The target is an amidase from Acidobacteriota, possibly a single domain of it: MDPNLTSPPVTPLAADLLQHVQVLSTTMRIHDLTIDKPEIIEYLRRIAPSKQEIALVHALEVGITEMQARRERRH

The starting antibody Fv, numbered sequentially along each chain: VH: EVQLVESGGGLVQPGGSLRLSCAASGYTISEYAINWVRQAPGKGLEWVGWIDSGIGAKTYAADFKRRFTFSLDTSKSTAYLQMNSLRAEDTAVYYCAKQITILEHYTRVIDVWGQGTLVTVSS VL: DIQLTQSPSSLSASVGDRVTITCSASQDGGKNLNWYQQKPGKAPKVLIYFASSLMSGVPSRFSGSGSGTDFTLTISSLQPEDFATYYCQQNYLVIITFGQGTKVEIK

The predicted pose of the binder on its target:
């Protein structure tokens, strides 16, 4: 038996397979998330593949900033 | 070598307008966001905003939203800052600066700065 | 918007001194804080990103630490070329802010 192969393959926990987004204490992980919103798809298609993740994160930041601003305007 | 060169600064009267240019070389200008940062004489750095034509986005600091506009001409590798309704407190050195995103943490860093161009708003 | 307050606003120090500059943020932004150096008449230069990561080419006497709201820039042994103004800068979301700056002067 090769001692460097002492670990079985890592399988995801059942809860992980049921969740596409995992929010941890300092990070967020996304895997196997399928989105079929045409306007999101069209926006990303206009962006170079190397910048598509940056654009997605930016869109989240804009959305959060706007939601915070709407809360502040109501006060 | 990546370089950014500002131009278009000068003396302008209160209420006037001025357009600054930021000529980029050594990279494709749409690959990275361009920030505008100003510094009044003897004072600290103040962020004006940024434009990223590669993702179709702009953001302005609140104090500048009504009076300042960013634009970019990719064919000339040049970003522009249009300043309107200028006031004495707008007197500053204006920098344009390239931003990178370090993907390990999606950390944004302003890594290359131009030399700055002076805008003086005075009667 | 996140406000950044640096302390001290200025300090005098001698070559060889250990210098510590603090930056306090009004909101928790994790480690999304950078440090810049600016010499008179020059544009700023980034030293540290993500609170503690050194930019390529920056001397190892510079170090950064902190997370959340309290951050520190340390120069372990001040050199003549380190007399400058230092700024912290955050980009928690889409809005960027700078601290007011800390001027390090020769004693």
């Amino acid at each position: 038996m090769d001692p460097n192969l002492t670990s079985p393959p890592v399988t995801p926990l059942a809860a992980d397979l049921l969740q596409h987004v995992q929010v941890l204490s300092t990070t967020m992980r996304i895997h196997d998330l399928t989105i079929d919103k045409p306007e999101i798809i069209e926006y990303l298609r206009r962006i170079a593949p190397s910048k598509q993740e940056i654009a997605l994160v930016h869109a989240l930041e804009v959305g959060i900033t706007e939601m915070q601003a709407r809360r502040e305007r109501r006060h | 070598e990546v370089q950014l060169v500002e131009s278009g600064g000068g003396l302008v009267q209160p209420g006037g307008s001025l357009r600054l240019s930021c000529a980029a070389s050594g990279y494709t200008i749409s690959e990275y966001a361009i920030n505008w940062v100003r510094q009044a004489p003897g004072k600290g750095l103040e962020w004006v905003g940024w434009i990223d034509s590669g993702i179709g986005a702009k953001t302005y600091a609140a104090d500048f939203k009504r009076r300042f506009t960013f634009s970019l001409d990719t064919s000339k590798s040049t970003a522009y800052l249009q300043m309107n309704s200028l006031r004495a407190e707008d007197t500053a050195v204006y920098y344009c600066a390239k931003q990178i995103t370090i993907l390990e943490h999606y950390t944004r860093v302003i890594d290359v700065w131009g030399q700055g161009t002076l805008v003086t708003v005075s009667s | 918007d996140i406000q950044l307050t640096q302390s001290p606003s200025s300090l005098s120090a001698s070559v060889g001194d250990r210098v510590t500059i603090t930056c306090s943020a009004s909101q928790d932004g994790g480690k999304n804080l950078n440090w810049y150096q600016q010499k008179p008449g020059k544009a700023p230069k980034v030293l540290i990103y993500f609170a503690s990561s050194l930019m390529s080419g920056v001397p190892s006497r510079f170090s950064g630490s902190g997370s959340g709201t309290d951050f520190t820039l340390t120069i372990s042994s001040l050199q003549p070329e380190d007399f400058a103004t230092y700024y912290c800068q955050q980009n928690y979301l889409v809005i960027i802010t700078f601290g007011q700056g800390t001027k390090v002067e020769i004693k």

All structures and outcomes here are computed predictions about the binding interface, not measurements.

The first variant swaps VH glutamate 31 to glycine and VL tyrosine 92 to arginine, and is a poorer predicted binder than the start. The backbone hydrogen bond between VH Glu31 and target Lys51 disappears, as does the glancing contact of VL Tyr92 with target Glu61. VH Ala57 also comes away from target His58. Either swap could be responsible, and the start remains the running best.

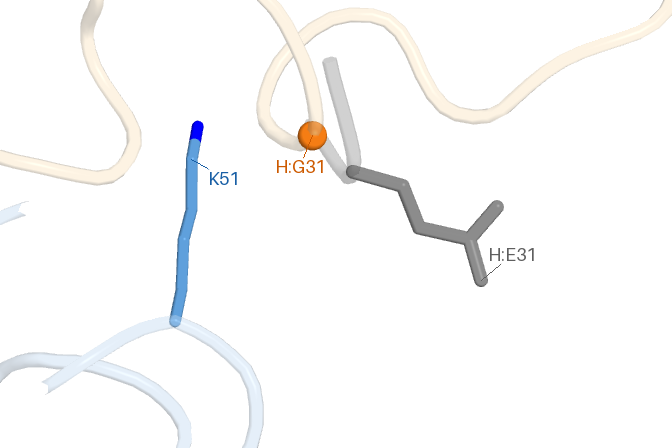
VH glutamate 31 to glycine beside target Lys51, with the old side chain in gray, the new in orange and the target in blue. Here and below, any dashes link polar atoms that lie close in one sampled model; the text goes by what most predictions agree on, which may be fewer bonds.

With VH serine 30 to aspartate and VH tryptophan 50 to glutamine, predicted binding is essentially unchanged. Either residue at VH 30 only grazes target Lys51. VH Gln50 gives up most of the tryptophan's packing against target His58, but VL Val94 now meets that histidine and may compensate. Neither swap is kept.

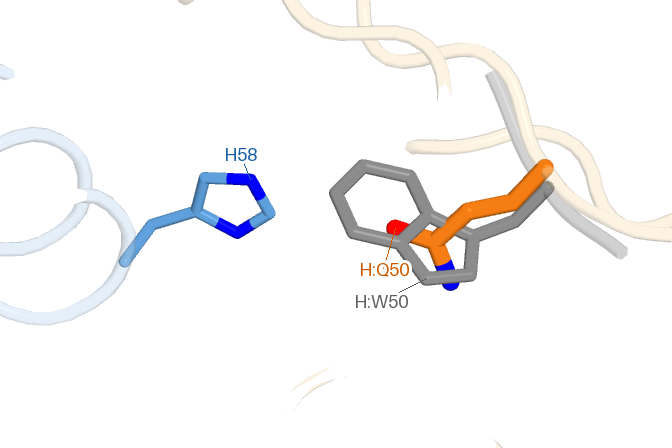
VH tryptophan 50 to glutamine beside target His58.

Combining VH tryptophan 50 to phenylalanine, VH tyrosine 106 to lysine and VL leucine 93 to phenylalanine is predicted to weaken binding. Originally, VH Trp50 rests on target His58, VH Tyr106 hydrogen-bonds to target Glu53 and covers Val57, and VL Leu93 lies against target Glu61 and Ile64. The variant cannot be placed reliably on the target, so its contacts offer no explanation.

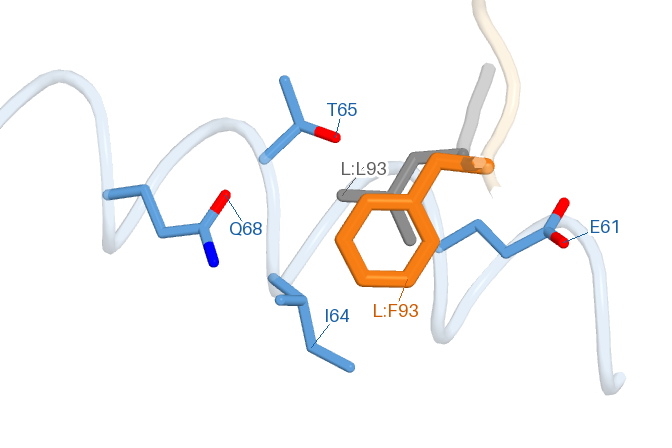
VL leucine 93 to phenylalanine with target Glu61, Ile64, Thr65 and Gln68.

Swapping VH glutamate 31 to aspartate, VH glycine 54 to leucine and VL leucine 93 to phenylalanine reduces predicted binding. Both new VH residues lean on target Lys51, while VL Phe93 keeps target Ile64 and trades Glu61 for Gln68. The antibody shifts: VH Trp50 moves from target His58 to Val62, VH Thr101 gains a hydrogen bond to that histidine, VH Ile55 leaves target Ile47, and VH Asp52 loses its salt bridge to target Lys51. The added bulk may force a less favorable fit.

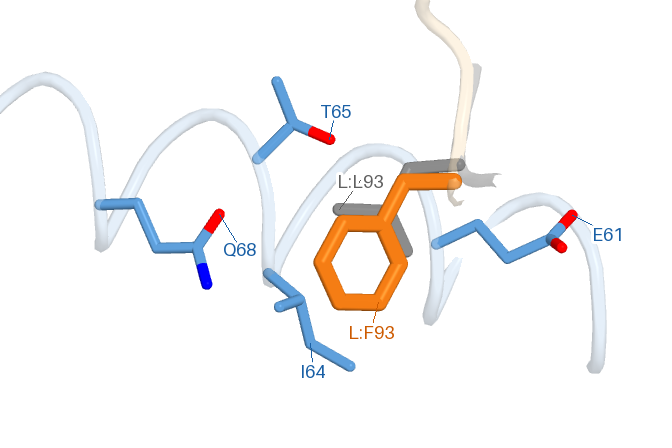
VL leucine 93 to phenylalanine near target Glu61, Ile64, Thr65 and Gln68.

VH isoleucine 55 to arginine with VH threonine 101 to aspartate gives a far poorer predicted binder. In the running best, VH Ile55 nestles among target Ile47, Lys51, Ala55 and His58, with a backbone hydrogen bond to Tyr43, while VH Thr101 touches target Ile54. No dependable arrangement emerges for the variant. Both swaps bring charge to largely nonpolar contacts, a plausible cost because charged groups resist giving up water.

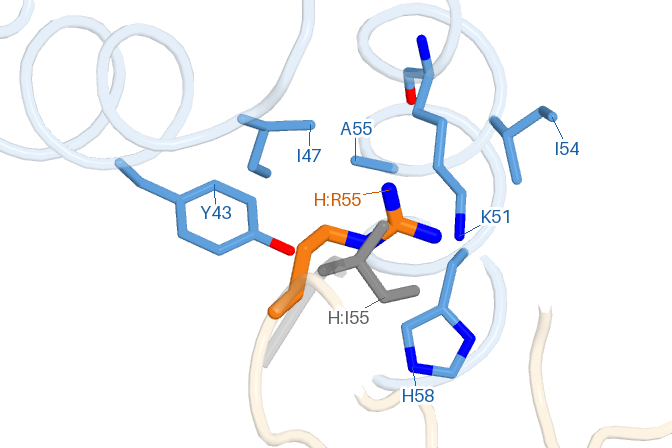
VH isoleucine 55 to arginine, overlaid on the earlier design's pose, among target Tyr43, Ile47, Lys51, Ile54, Ala55 and His58.

Together, VH glutamate 31 to aspartate and VH tyrosine 106 to arginine are predicted to diminish binding. VH Asp31 preserves the backbone hydrogen bond with target Lys51. VH Arg106 forms a salt bridge to target Glu53 but loses the ring's packing against Glu53 and Val57, which suggests that charge pairing does not repay the lost coverage.

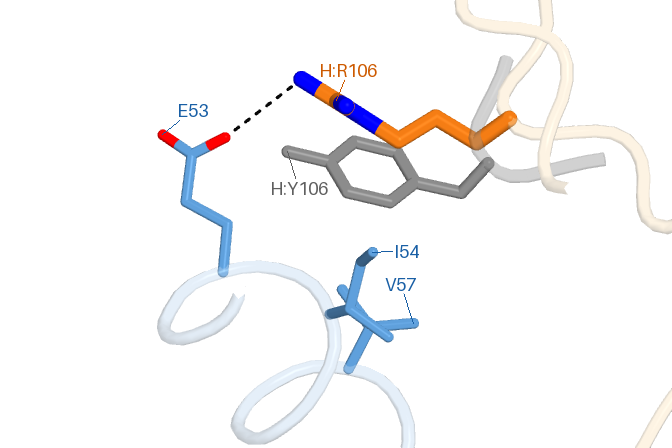
VH tyrosine 106 to arginine with target Glu53, Ile54 and Val57.

Two CDR-H3 swaps, VH threonine 101 to glutamate and VH tyrosine 106 to tryptophan, leave predicted binding about level. VH Glu101 still rests on target Ile54, so this position can accommodate a charge. VH Trp106 lacks the hydrogen bond to target Glu53 but spreads over Glu53, Ile54 and Val57. Aromatic packing may therefore suffice here. The start is still the running best.

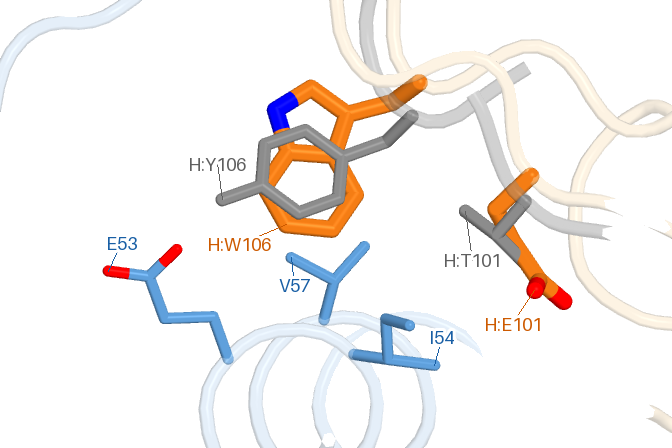
VH tyrosine 106 to tryptophan and VH threonine 101 to glutamate with target Glu53, Ile54 and Val57.

The variant carrying VH alanine 33 to glycine and VH glycine 56 to leucine is a better predicted binder. VH 33 has no lasting target contact in either form. At VH 56 in CDR-H2, however, leucine reaches target Tyr43 and Arg46, which glycine leaves untouched. Nonpolar packing against the ring and the arginine's long side chain is the likely gain, though the swaps are not tested separately. Both enter the running best.

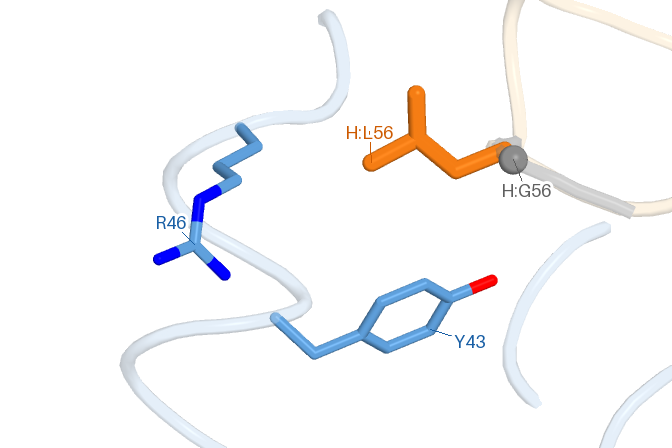
VH glycine 56 to leucine beside target Tyr43 and Arg46.

Predicted binding holds about steady after VH tyrosine 32 to asparagine and VL isoleucine 96 to threonine. VH 32 merely brushes target Lys51 before and after, and VL 96 makes no persistent contact either way. Both positions appear peripheral, and neither swap is carried forward.

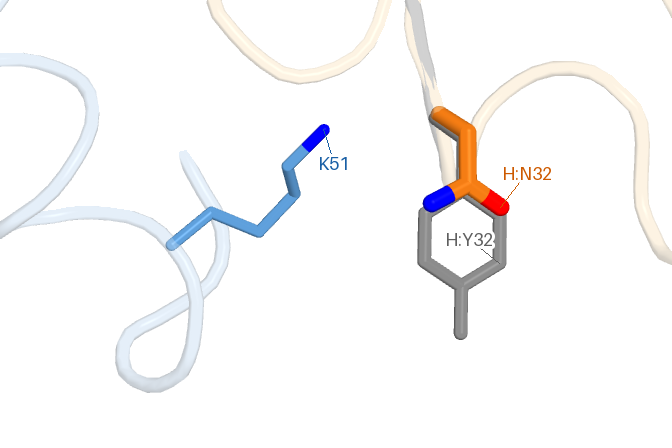
VH tyrosine 32 to asparagine beside target Lys51.

Reverting VH leucine 56 to glycine, alongside VH leucine 103 to arginine and VL serine 53 to asparagine, is predicted to weaken binding. VH Arg103 retains contact with target Ile54, adding a salt bridge to Glu53 and a hydrogen bond to the backbone of Ser50. VL 53 stays out of contact. VH Gly56 gives up target Tyr43 and Arg46, and the new polar contacts apparently fail to offset that loss.

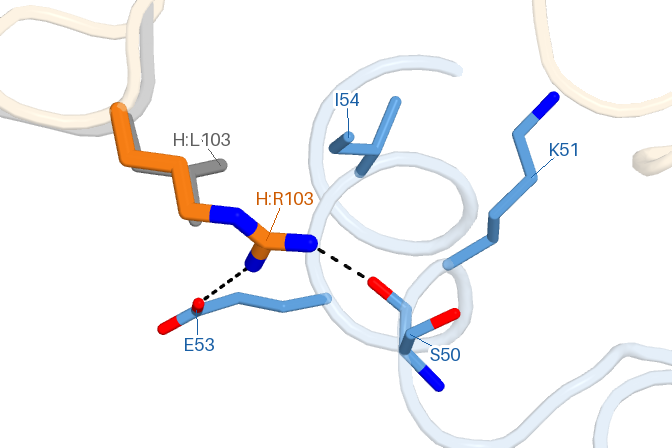
VH leucine 103 to arginine with target Ser50, Lys51, Glu53 and Ile54.

A variant with VH serine 30 to aspartate, VH tyrosine 32 to glutamine and VH tyrosine 106 to glycine shows reduced predicted binding. VH 30 and 32 still only skim target Lys51. VH Gly106 has no side chain to reach target Glu53 or Val57, making the missing ring the likeliest cause.

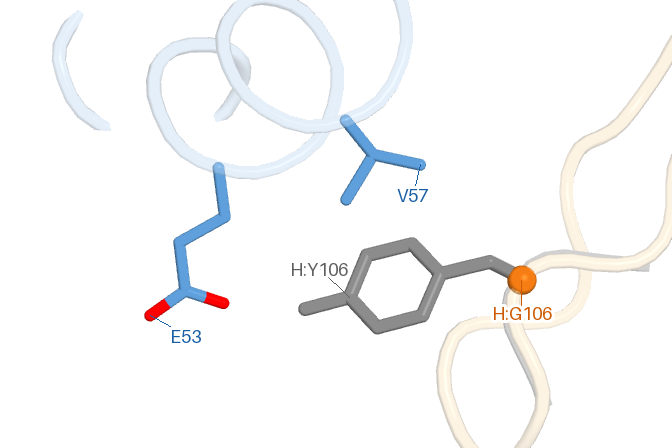
VH tyrosine 106 to glycine beside target Glu53 and Val57.

Swapping VH isoleucine 55 to glutamine, VH tyrosine 106 to histidine and VL leucine 93 to histidine is predicted to diminish binding sharply. The original residues cover target patches around Ala55, Val57 and Ile64, respectively. Making all three more polar may undermine packing across the site, but the modelled placement is too uncertain to show new contacts or single out a swap.

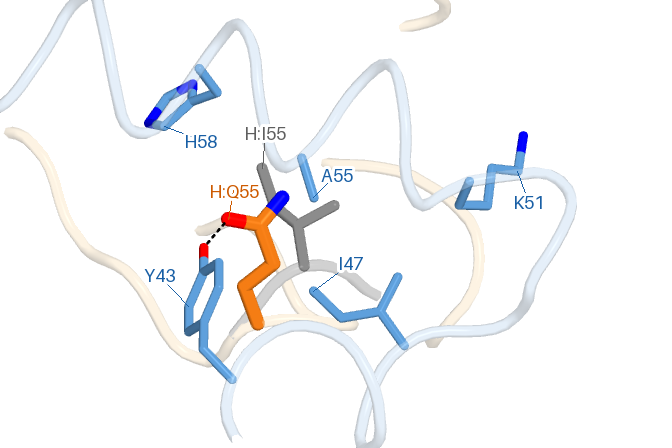
VH isoleucine 55 to glutamine among target Tyr43, Ile47, Lys51, Ala55 and His58.

With VH glycine 54 to serine, VH lysine 58 to isoleucine and VL valine 94 to isoleucine, predicted binding is improved. VH Ser54 settles against target Lys51, which glycine hardly reaches, while VH 58 remains out of contact. VL Ile94 meets the same target Glu61, Val62 and Thr65 with a larger side chain. VH Ile55 trades target Ile47 and Lys51 for Ile54, and VH Asp52 loses its salt bridge to target Lys51. Snugger packing may outweigh that loss, though no single swap can be credited. All three join the running best.

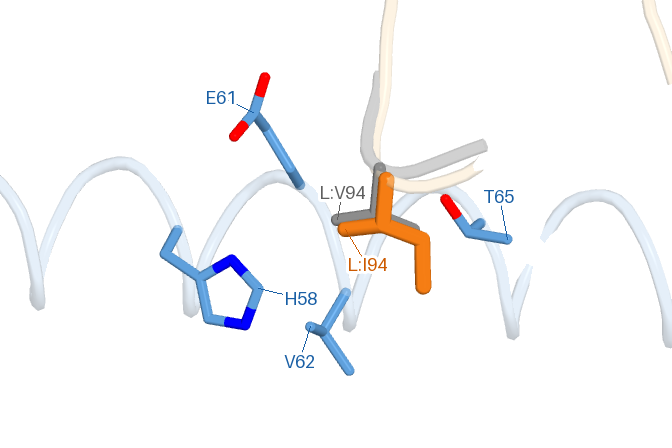
VL valine 94 to isoleucine with target His58, Glu61, Val62 and Thr65.

VH tryptophan 50 to serine plus VH isoleucine 55 to leucine yields a comparable predicted binder. VH Leu55 reproduces the backbone hydrogen bond with target Tyr43 and the packing against Ile54, Ala55 and His58. VH Ser50 no longer reaches target His58, again suggesting that the tryptophan is dispensable. The running best stands.

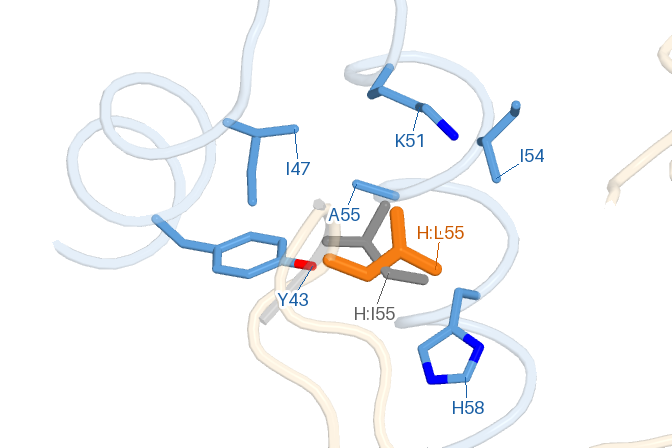
VH isoleucine 55 to leucine among target Tyr43, Ile47, Lys51, Ile54, Ala55 and His58.

Pairing VH isoleucine 55 to valine with VH arginine 108 to tyrosine reduces predicted binding. The shorter VH Val55 holds target Tyr43, Ile54 and Ala55 but loses His58. VH Tyr108 lies against target Glu61 and hydrogen-bonds to it, replacing a salt bridge with a neutral interaction. The lost reach, the lost charge or both could account for the result.

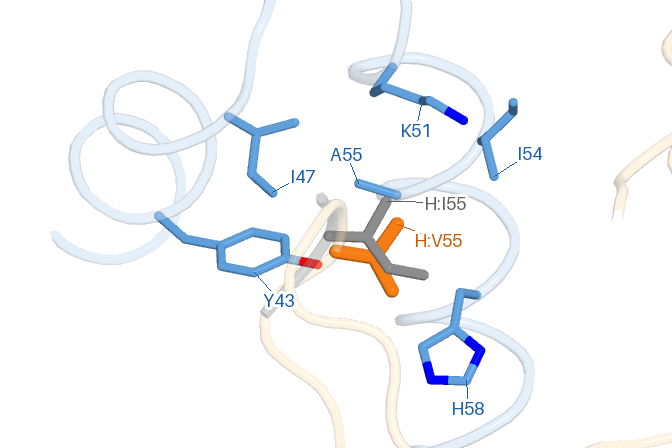
VH isoleucine 55 to valine among target Tyr43, Ile47, Lys51, Ile54, Ala55 and His58.

The combination of VH leucine 56 to arginine, VH tyrosine 106 to asparagine and VL isoleucine 94 to arginine is a much poorer predicted binder. Where VH Leu56 covers target Tyr43, Arg46 and Ile47, arginine touches only Arg46, bringing positive charges together. VH Asn106 keeps target Val57 but loses Glu53. VL Arg94 adds target His58 to the existing contacts, yet puts a charge beside nonpolar Val62. Repulsion and lost packing probably both contribute.

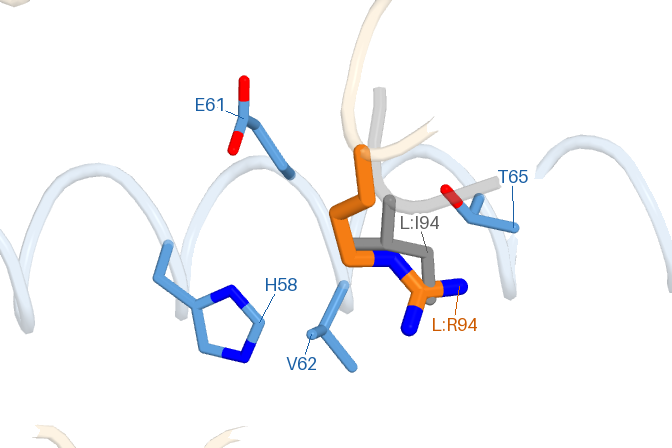
VL isoleucine 94 to arginine with target His58, Glu61, Val62 and Thr65.

The best design overall carries VH alanine 33 to glycine, glycine 54 to serine, glycine 56 to leucine and lysine 58 to isoleucine, plus VL valine 94 to isoleucine. It is a far better predicted binder than the start, with an interface modelled at moderate confidence.

Its sequence: VH: EVQLVESGGGLVQPGGSLRLSCAASGYTISEYGINWVRQAPGKGLEWVGWIDSSILAITYAADFKRRFTFSLDTSKSTAYLQMNSLRAEDTAVYYCAKQITILEHYTRVIDVWGQGTLVTVSS VL: DIQLTQSPSSLSASVGDRVTITCSASQDGGKNLNWYQQKPGKAPKVLIYFASSLMSGVPSRFSGSGSGTDFTLTISSLQPEDFATYYCQQNYLIIITFGQGTKVEIK

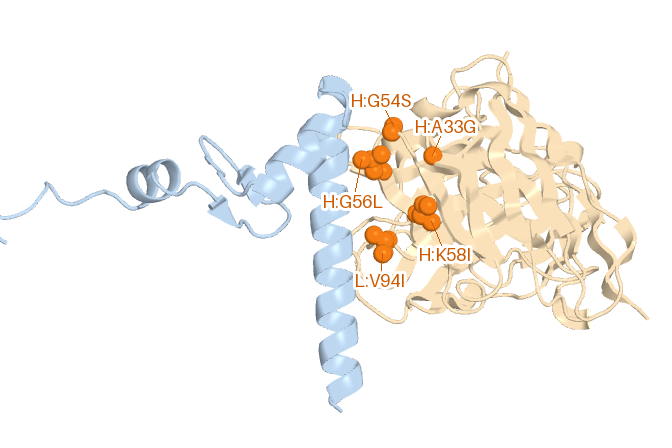
The final complex, with the target in pale blue, the binder in pale orange and side chains that differ from the start as orange spheres.

The predictions favor nonpolar coverage of this mostly helical site. In CDR-H2, that means isoleucine or leucine at VH 55 against target Ile54, Ala55 and His58, and leucine at VH 56 against target Tyr43, Arg46 and Ile47, with a small serine at VH 54 beside target Lys51. In CDR-H3, they favor tyrosine or tryptophan at VH 106 over target Glu53 and Val57, and support keeping VH Thr101 and Leu103 on target Ile54 and VH Arg108 paired with target Glu61. Aliphatic VL Leu93 and Ile94 cover the target from Glu61 to Thr65, while VH 30, 32 and 50 appear more forgiving.

The poorer variants argue against polar or shorter side chains at VH 55, positive charge near target Arg46, loss of the large ring at VH 106, and rings at VL 93. Because every variant combines swaps, these preferences are inferences, but they generally favor preserving packing over trading it for a new salt bridge.